# Shaping a nanobody against a bacterial NYN domain-containing protein

Our starting design is a 124-residue nanobody that rests all three of its binding loops, the CDRs, on helices and loops of a bacterial NYN domain-containing protein.

Target: MLKKKKQRIYAFIDSQNLNVSTQKFGWKMDWRKFRKFLKDKYGVTRAYLFIGYVPEMMEMYEFLHGLGYGVVLKPTLEMHRIPKDASIKLEGEDKKPVKGNVDADMVLWTMKEMPNYDKAVIVTGDGDFFTLIEYLKEQGRLHKLLTPNVHYSSLFKPFQKNIEQLGKYHRQLSYKSRKPTPK

Starting binder: QVQLQESGGGLVQAGGSLRLSCAASGRTSRLDEMGWFRQAPGKEREFVAAIRLADGVTYDADSVKGRFAISRDNAKNTVYLQMNSLKPEDTAVYYCAAGDFTGGSLRDAENAYWGQGTQVTVSS

Backbone model:
């Protein structure tokens, strides 16, 4: 028998929604453990992390990239502090940015990467992603919808069979472990 | 290394307000969280509030919820604690703390850098 073709599974991660939820439930995501978890549990071959750009956090973004995340940075209000002598003009960043700017990038990347993956894992509890998730399901492309906790959008009810709640894995995914100390 | 300098402490009457500041200096590029602890005489140091620097997500101890608010100014490497409706029970030395993005949550005081503390005294 010939070997089964390896599926290409991409994850698209709404970092702020995830961070808000884990903080509310008293734990902090260990991003190294999460990248391994996505590979081991869901077969994720590439993971995109969507996060607002804060210039002071550049070393953290480089660290995340080194862990195996494609870090997608969206300009924020703080981009207006780019040095005056910079040749880049940031239209739109000087205006009132819409709360869903990271959401728009996540939708765009999920769509434009469709030729490169067979299935997608979407990590969010934000109902603003309903249309994207519905489309992925209709196309047979939705692998899992990972919600950070039990308080995900009621709009996600049609996707319940694909939902897993990350909170049930908090011991595996947090920095602090309650495992017994080895002797 | 990272140095943390608190300011804004002092004496205030019950019901009053204070705003604490904590400025970070040194190797601040690795910090992803800053916050406040407090220690009253004869008591253990306890968590008060923290903020994640990258996205502004905050969390507070139940004892101060609704009365204290933490905020940040990343350009100045500074966090603030706005303390309203102060009670005599809030009297303590308040310590600034900061965490590395490879460390655990500040609420657990893991891998924290510490300031020298600033005294807050709430008189009745």
């Amino acid at each position: 028998m010939l070997k089964k073709k390896k599926q290409r599974i991409y994850a698209f991660i709404d970092s702020q929604n995830l961070n808000v939820s884990t903080q509310k439930f008293g734990w902090k995501m260990d991003w190294r453990k999460f990248r391994k978890f996505l590979k081991d549990k869901y077969g994720v071959t590439r993971a995109y992390l969507f996060i607002g750009y804060v210039p002071e956090m550049m070393e953290m973004y480089e660290f995340l990239h080194g862990l195996g995340y494609g870090v997608v940075l969206k300009p924020t209000l703080e981009m207006h502090r780019i040095p005056k002598d910079a040749s880049i003009k940031l239209e739109g960043e000087d205006k009132k940015p819409v709360k869903g700017n990271v959401d728009a990038d996540m939708v765009l990347w999920t769509m434009k990467e469709m030729p490169n993956y067979d299935k997608a894992v979407i990590v969010t509890g934000d109902g603003d992603f309903f249309t994207l998730i519905e489309y992925l399901k209709e196309q047979g492309r939705l692998h899992k919808l990972l919600t950070p906790n039990v308080h995900y959008s009621s709009l996600f009810k049609p996707f319940q069979k694909n939902i897993e709640q990350l909170g049930k894995y908090h011991r595996q995914l947090s920095y602090k472990s309650r495992k017994p100390t080895p002797k | 290394q990272v140095q943390l300098q608190e300011s804004g402490g002092g004496l205030v009457q019950a019901g009053g307000s204070l705003r604490l500041s904590c400025a970070a200096s040194g190797r601040t590029s690795r910090l992803d969280e800053m916050g406040w602890f407090r220690q009253a005489p004869g008591k253990e140091r306890e968590f008060v509030a923290a903020i994640r620097l990258a996205d502004g997500v905050t969390y507070d101890a139940d004892s101060v919820k609704g009365r204290f608010a933490i905020s940040r100014d990343n350009a100045k490497n500074t966090v603030y604690l706005q303390m309203n409706s102060l009670k005599p029970e809030d009297t303590a030395v308040y310590y600034c703390a900061a965490g590395d993005f490879t460390g655990g949550s500040l609420r657990d005081a893991e891998n924290a850098y510490w300031g020298q503390g600033t005294q807050v005294t709430v008189s009745s």

All the structures and binding effects we discuss are computed, not measured. Numbering runs sequentially along each chain, without an antibody scheme.

In CDR1, binder Arg27, Ser29 and Arg30 gather around target Glu59, while binder Asp32 pairs with target Lys28. CDR2 lies along the target helix carrying Gln16, Asn19 and Gln23. CDR3 meets target Met60 and Phe63 and also reaches Gln23. This design is our first lead.

## 1. Asp55 to Ser

Q: Binder Asp55, in CDR2, rests against target Gln16 and hydrogen-bonds to Asn19. Does changing it to Ser make the binder less effective?

A: Yes, far less effective, by prediction. No reliable bound arrangement emerges, so we keep the starting design. Serine may be too small to maintain contact here.

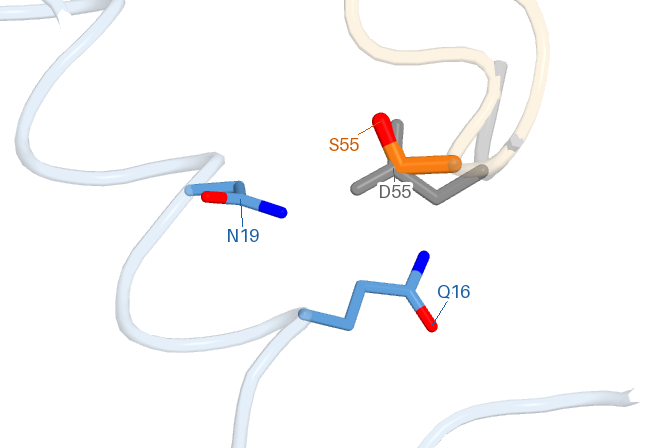
Asp55 to Ser, laid onto the earlier pose near target Gln16 and Asn19, with the old side chain gray, the new one orange and target residues blue. Only one of the repeated predictions is pictured each time, with dashes for its possible hydrogen bonds; the discussion ignores those that don't recur across predictions.

## 2. Thr102 to Tyr

Q: Binder Thr102, in CDR3, leans on target Phe63. What outcome do we expect from changing it to Tyr?

A: Probably much weaker binding. The variant cannot be placed with confidence, perhaps because a large, rigid ring does not fit here.

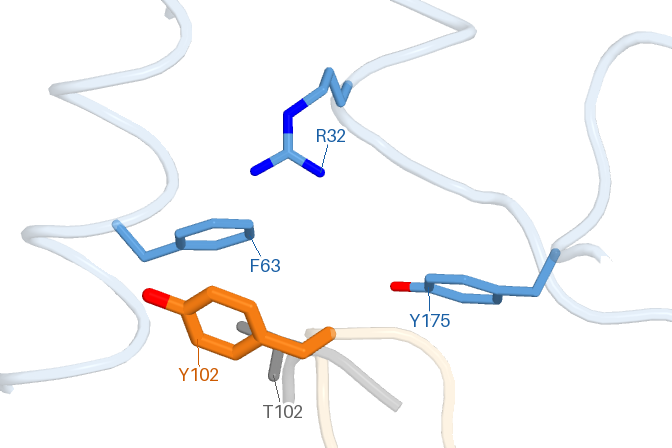
Thr102 to Tyr, with target Arg32, Phe63 and Tyr175.

## 3. Arg30 to Trp, Arg52 to Val and Phe101 to Met

Q: Binder Arg30 forms a salt bridge with target Glu59, and CDR2's Arg52 touches target Gln23. CDR3's Phe101 lies against target Glu59, Met60 and Phe63. Do Trp, Val and Met, respectively, make a better or a worse binder?

A: A far worse one is predicted, with no dependable pose. Losing a charge pair or an aromatic ring could matter, but we cannot separate the three changes.

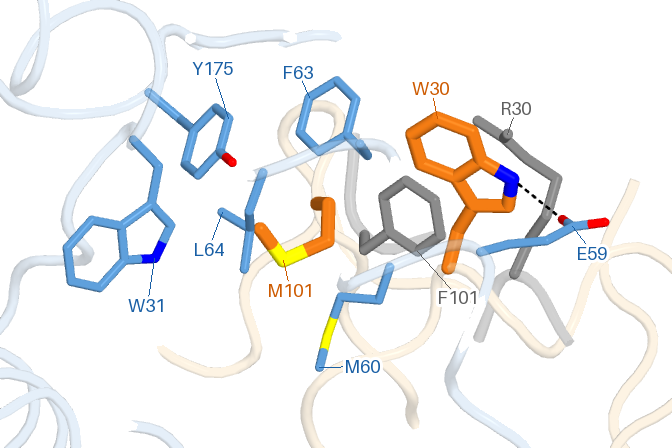
Phe101 to Met and Arg30 to Trp, with target residues including Glu59, Met60 and Phe63.

## 4. Arg107 to Lys

Q: Binder Arg107, in CDR3, hydrogen-bonds to the backbone and side chain of target Gln23 and touches Gly26. If we introduce Lys, should the binder improve?

A: No, expect a steep decline, with the binder's placement left uncertain. Lysine keeps the charge, which suggests that arginine's reach or its flat, hydrogen-bonding tip matters.

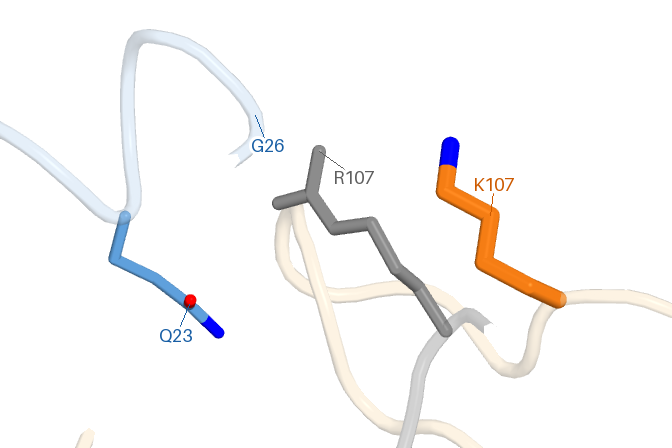
Arg107 to Lys, beside target Gln23 and Gly26.

## 5. Phe101 to Tyr

Q: Besides contacting target Glu59, Met60 and Phe63, binder Phe101 hydrogen-bonds through its backbone to target Tyr175. Should we expect changing it to Tyr to boost binding?

A: No, expect a large drop. No convincing complex appears. Tyrosine adds only a hydroxyl, but this largely greasy patch may offer it neither room nor a partner.

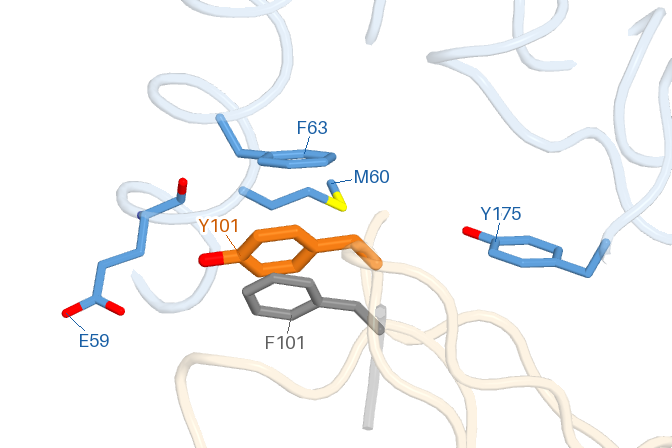
Phe101 to Tyr, among target Glu59, Met60, Phe63 and Tyr175.

## 6. Gly104 to Pro

Q: Binder Gly104, in CDR3, only grazes target Lys28 and Tyr175. Does changing it to Pro render the binder less effective?

A: No, it is predicted to be more effective, and this variant becomes the current lead. Pro104 settles against target Tyr175. Binder Leu53 and Glu110 gain contacts with target Met57 and Arg178, respectively, and binder Arg72 forms a salt bridge with target Glu78. Proline plausibly adds contact surface while stiffening the loop.

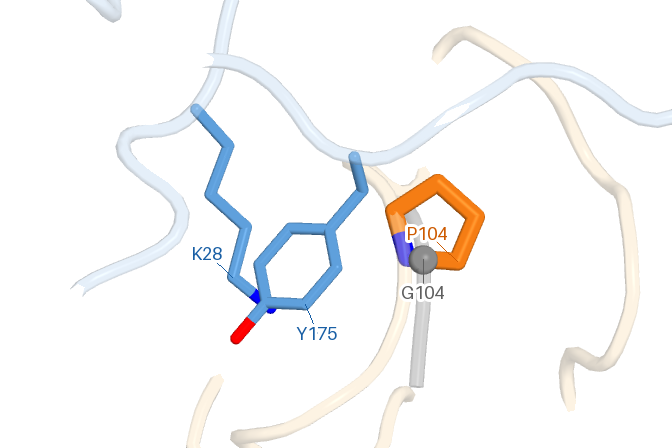
Gly104 to Pro, near target Lys28 and Tyr175.

## 7. Asp55 to Asn

Q: In the current lead, binder Asp55 still touches target Gln16 and hydrogen-bonds to Asn19. What is the expected result of changing it to Asn?

A: Probably diminished binding. Asn55 touches and hydrogen-bonds to target Gln16 but gives up the bond to Asn19, apparently a poor exchange.

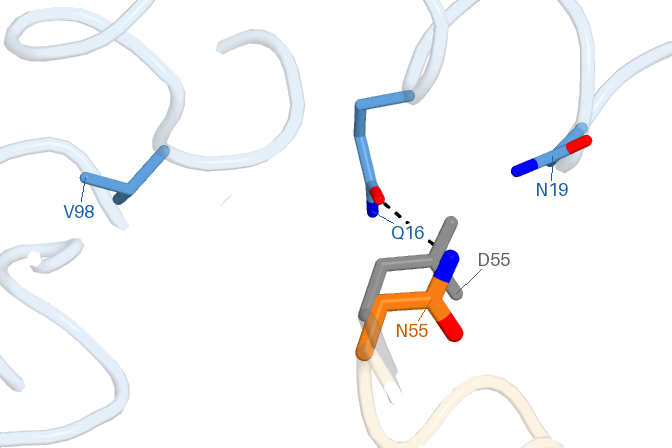
Asp55 to Asn, with target Gln16, Asn19 and Val98.

## 8. Asn111 to Gln

Q: Binder Asn111, in CDR3, just brushes target Arg178. Would you judge the binder better or worse with Gln there?

A: Worse, as modelled. Gln111 finds no lasting partner, and binder Asp55 and Arg72 lose their respective contacts with target Gln16 and Glu78. The longer side chain may subtly disturb the fit elsewhere.

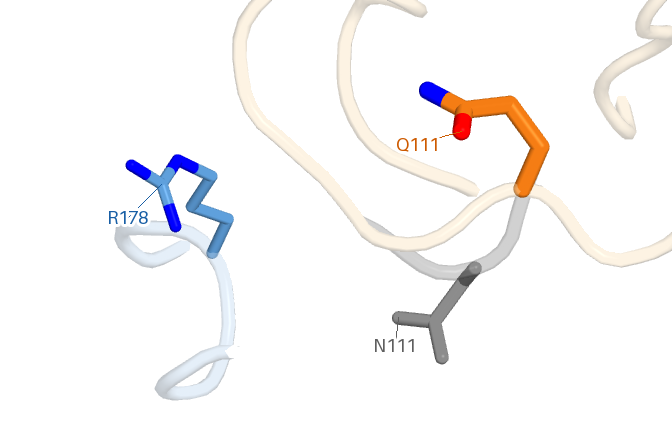
Asn111 to Gln, beside target Arg178.

## 9. Arg107 to Lys, alongside Pro104

Q: In the current lead, binder Arg107 hydrogen-bonds to the backbone of target Gln23 and rests on Gly26. If we introduce Lys in this setting, should we expect improvement?

A: No, expect a decline. Lys107 only skims those residues, and the binder again loses the Asp55 contact with target Gln16 and the Arg72 bridge to target Glu78. Charge alone seems insufficient.

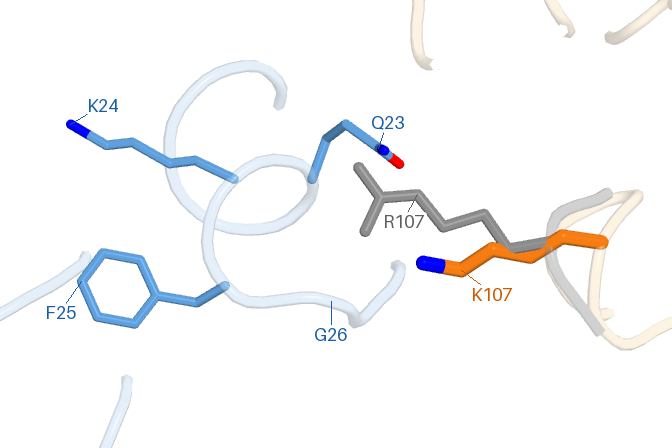
Arg107 to Lys, with target Gln23, Lys24, Phe25 and Gly26.

## 10. Phe101 to Tyr, alongside Pro104

Q: Binder Phe101 still sits against target Glu59, Met60 and Phe63. With proline now in its loop, should changing it to Tyr boost binding?

A: No, expect a sharp fall, again without a trustworthy pose. The same result in two backgrounds strengthens the inference that the hydroxyl is unwelcome.

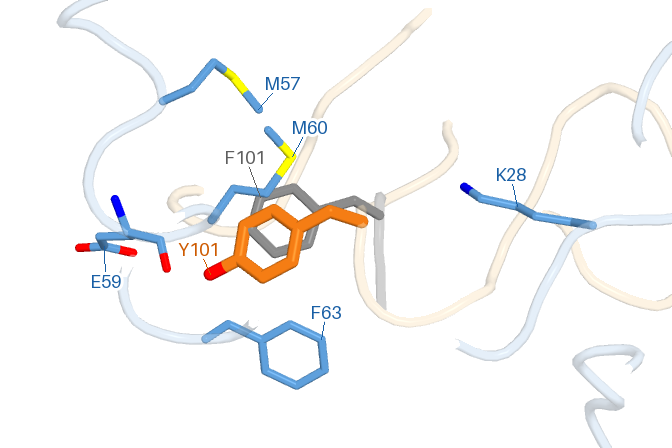
Phe101 to Tyr, with target Lys28, Met57, Glu59, Met60 and Phe63.

## 11. Asp55 to Phe

Q: We return to binder Asp55 and its target partners, Gln16 and Asn19. Does changing it to Phe leave the binder less effective?

A: No, the prediction is more effective binding, so Phe55 joins Pro104 in the current lead. The ring lies against target Ser15, Asn19 and Ile51, while its backbone hydrogen-bonds to Gln16. Binder Arg52 and Tyr59 gain hydrogen bonds to target Asn19 and Gln23, respectively, and binder Ala54 reaches target Met60, although the binder's Arg72 bridge disappears. Covering nonpolar surface near target Ile51 probably outweighs aspartate's hydrogen bond.

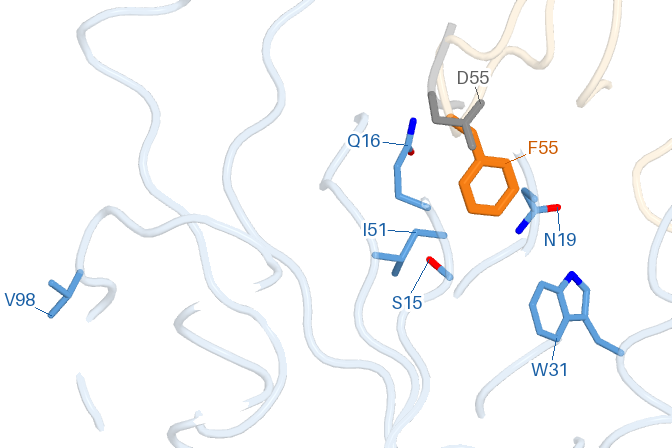
Asp55 to Phe, with target residues including Ser15, Gln16, Asn19 and Ile51.

## 12. Ala54 to Gln, Ser105 to Leu and Asn111 to Tyr

Q: Binder Ala54, in CDR2, nestles against target Met57 and Met60. In CDR3, Ser105 grazes target Gln23 and Lys28, and Asn111 now lacks a steady partner. What should we expect from Gln, Leu and Tyr, respectively?

A: Probably greatly diminished binding, with no reliable pose. All three side chains grow, so crowding is plausible, but this variant cannot tell us where.

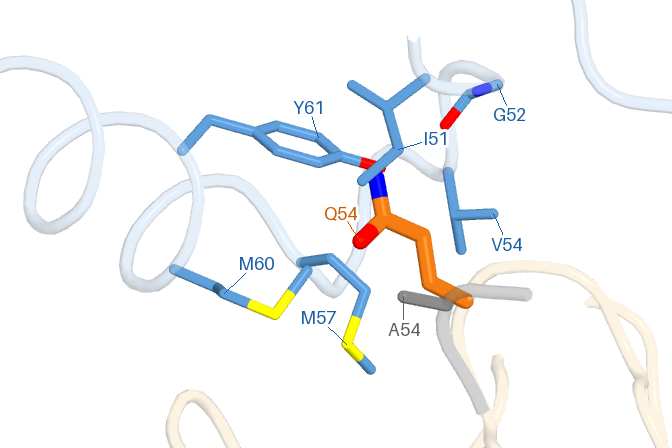
Ala54 to Gln, laid onto the earlier pose near target Ile51, Met57, Met60 and Tyr61.

## 13. Ala54 to Gln

Q: Now take binder Ala54 alone, against the same two target methionines. Does Gln make the binder better or worse?

A: Far worse in the prediction. Gln54 touches target Ile51, Met57, Met60 and Tyr61, and hydrogen-bonds to Tyr61 and the Gly52 backbone. Yet the binder shifts, and its framework residue Asn74 leaves target Val54. The added contacts apparently cannot repay the cost of accommodating a larger, polar side chain.

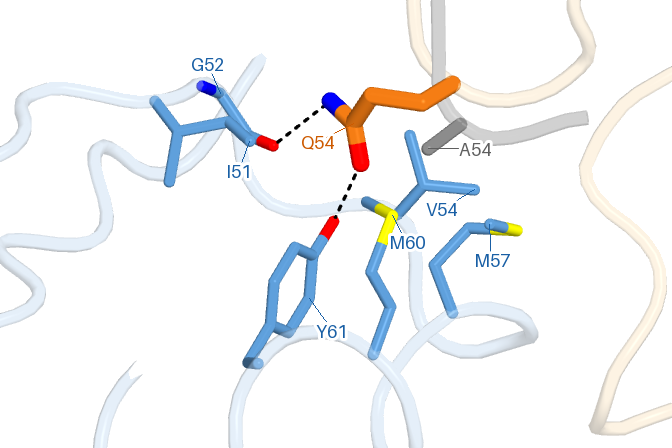
Ala54 to Gln, among target Ile51, Gly52, Val54, Met57, Met60 and Tyr61.

## 14. Arg52 to Tyr, Phe55 to Leu and Gly103 to Ser

Q: Binder Arg52 hydrogen-bonds to target Asn19 and Gln23, and binder Phe55 covers target Ser15, Asn19 and Ile51. CDR3's Gly103 bonds through its backbone to target Lys28. If we introduce Tyr, Leu and Ser, respectively, should binding improve?

A: No, expect a large decline. Ser103 keeps the backbone bond, but Tyr52 merely touches target Gln23, and Leu55 only target Gln16. The pose moves, separating binder Ala54 from target Met60 and binder Tyr59 from target Gln23. A looser CDR2 may be responsible, though no change is isolated.

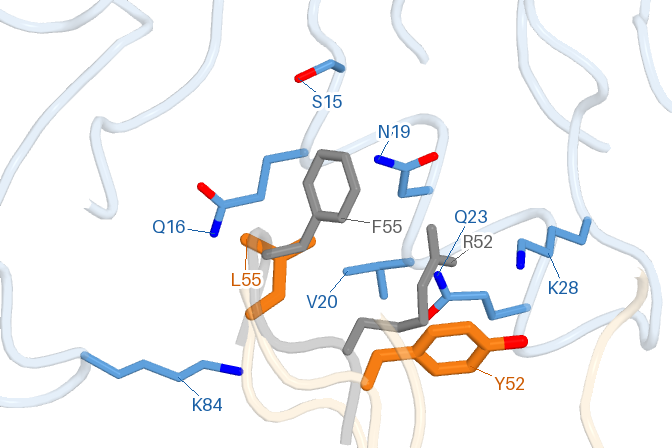
Phe55 to Leu and Arg52 to Tyr, with target residues including Ser15, Gln16, Asn19 and Gln23.

## 15. Arg52 to Asp

Q: While bonding to target Asn19 and Gln23, binder Arg52 sits close to another positive charge, target Lys28. Should we expect a boost from Asp?

A: No, expect about the same binding, and the current lead stays. Asp52 keeps a bond to target Asn19, but the pose shifts and binder Arg30, Leu53 and Val57 lose some packing. Relief from repulsion may offset the lost contacts.

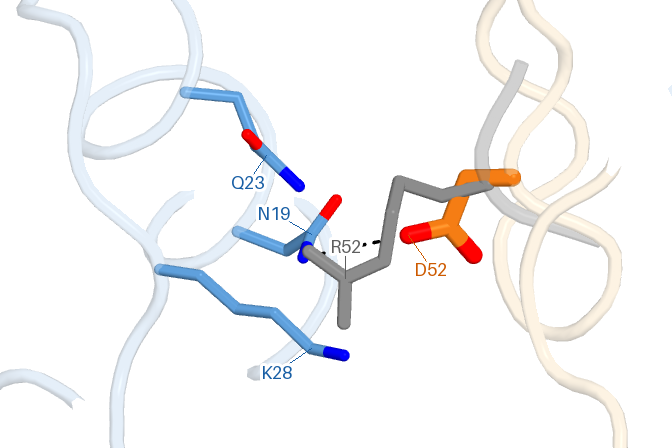
Arg52 to Asp, near target Asn19, Gln23 and Lys28.

## 16. Ser29 to Lys, Asp32 to Ser and Phe55 to Ser

Q: In the binder, Ser29 hydrogen-bonds to target Glu59, Asp32 pairs with target Lys28, and Phe55 covers the patch around target Ile51. Do Lys, Ser and Ser, respectively, make it less effective?

A: Yes, computed binding is far poorer, and the binder adopts a different pose. Lys29 grazes target Met58, Ser32 brushes target Glu62 and His65, and Ser55 hydrogen-bonds to target Glu62. Removing several anchors together probably undoes the original fit.

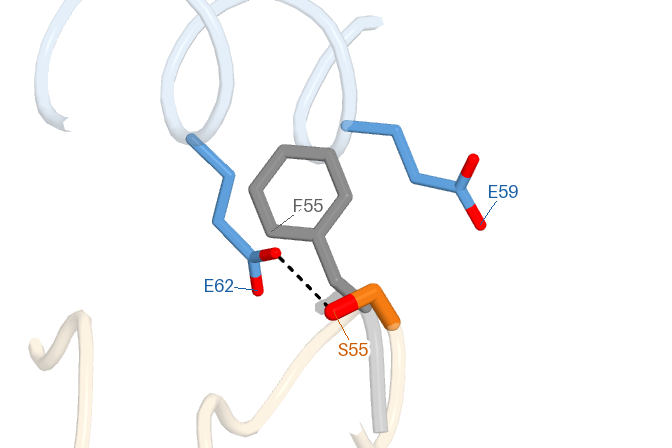
Phe55 to Ser, with the old binder laid onto the new pose near target Glu59 and Glu62.

## 17. Arg52 to Leu, Val57 to Tyr and Thr102 to Glu

Q: Binder Arg52 bonds to target Asn19 and Gln23, close to Lys28. CDR2's Val57 touches target Asn19, Val20 and Gln23, and binder Thr102 touches target Phe63 and Tyr175. What do we expect from Leu, Tyr and Glu, respectively?

A: Probably improved binding, making this the current lead. Leu52 only skims target Asn19 and Gln23, Tyr57 spans target Val20, Gln23 and Lys24, and Glu102 forms a salt bridge with target Arg32 while still touching Phe63. The pose shifts, costing binder Leu53 and Ala54 some packing and Phe55 its backbone bond. Better charge matching and broader helix coverage could both contribute, but no single change can take the credit.

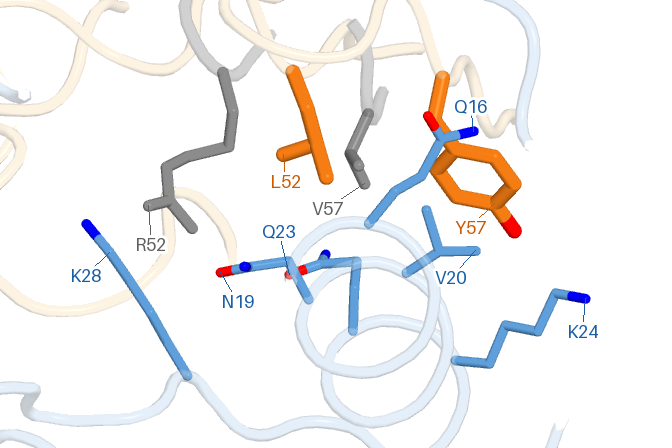
Val57 to Tyr and Arg52 to Leu, with target residues including Asn19, Val20, Gln23, Lys24 and Lys28.

## What this target wants

Variant 17 is the best overall, predicted to bind far better than the start. It carries Arg52 to Leu, Asp55 to Phe, Val57 to Tyr, Thr102 to Glu and Gly104 to Pro.

Final binder: QVQLQESGGGLVQAGGSLRLSCAASGRTSRLDEMGWFRQAPGKEREFVAAILLAFGYTYDADSVKGRFAISRDNAKNTVYLQMNSLKPEDTAVYYCAAGDFEGPSLRDAENAYWGQGTQVTVSS

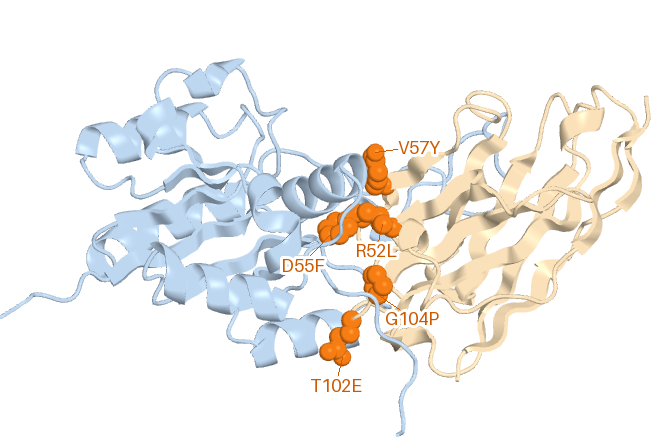
The final complex, with the target pale blue, the binder pale orange and side chains that differ from the start as orange spheres.

The predictions favor phenylalanine at two binder positions: 55, reaching target Ile51, and 101, against target Met60 and Phe63. They also favor a small Ala54 beside target Met57, a rigid Pro104 on target Tyr175, and Arg107 bonding to the backbone of target Gln23. Single changes support each of these choices.

Around them, the favored design matches charges: binder Arg27 and Arg30 with target Glu59, binder Asp32 with target Lys28, and binder Glu102 with target Arg32. The CDR1 pairs are never tested alone, and binder Leu52, Tyr57 and Glu102 are supported only as a group.

In the binder, the predictions argue against tyrosine at 101 or 102, glutamine at 54 or 111, lysine at 107, and serine or asparagine at 55. Even a conservative change can be costly here, and extra contacts seem to help only when the rest of the interface can accommodate them.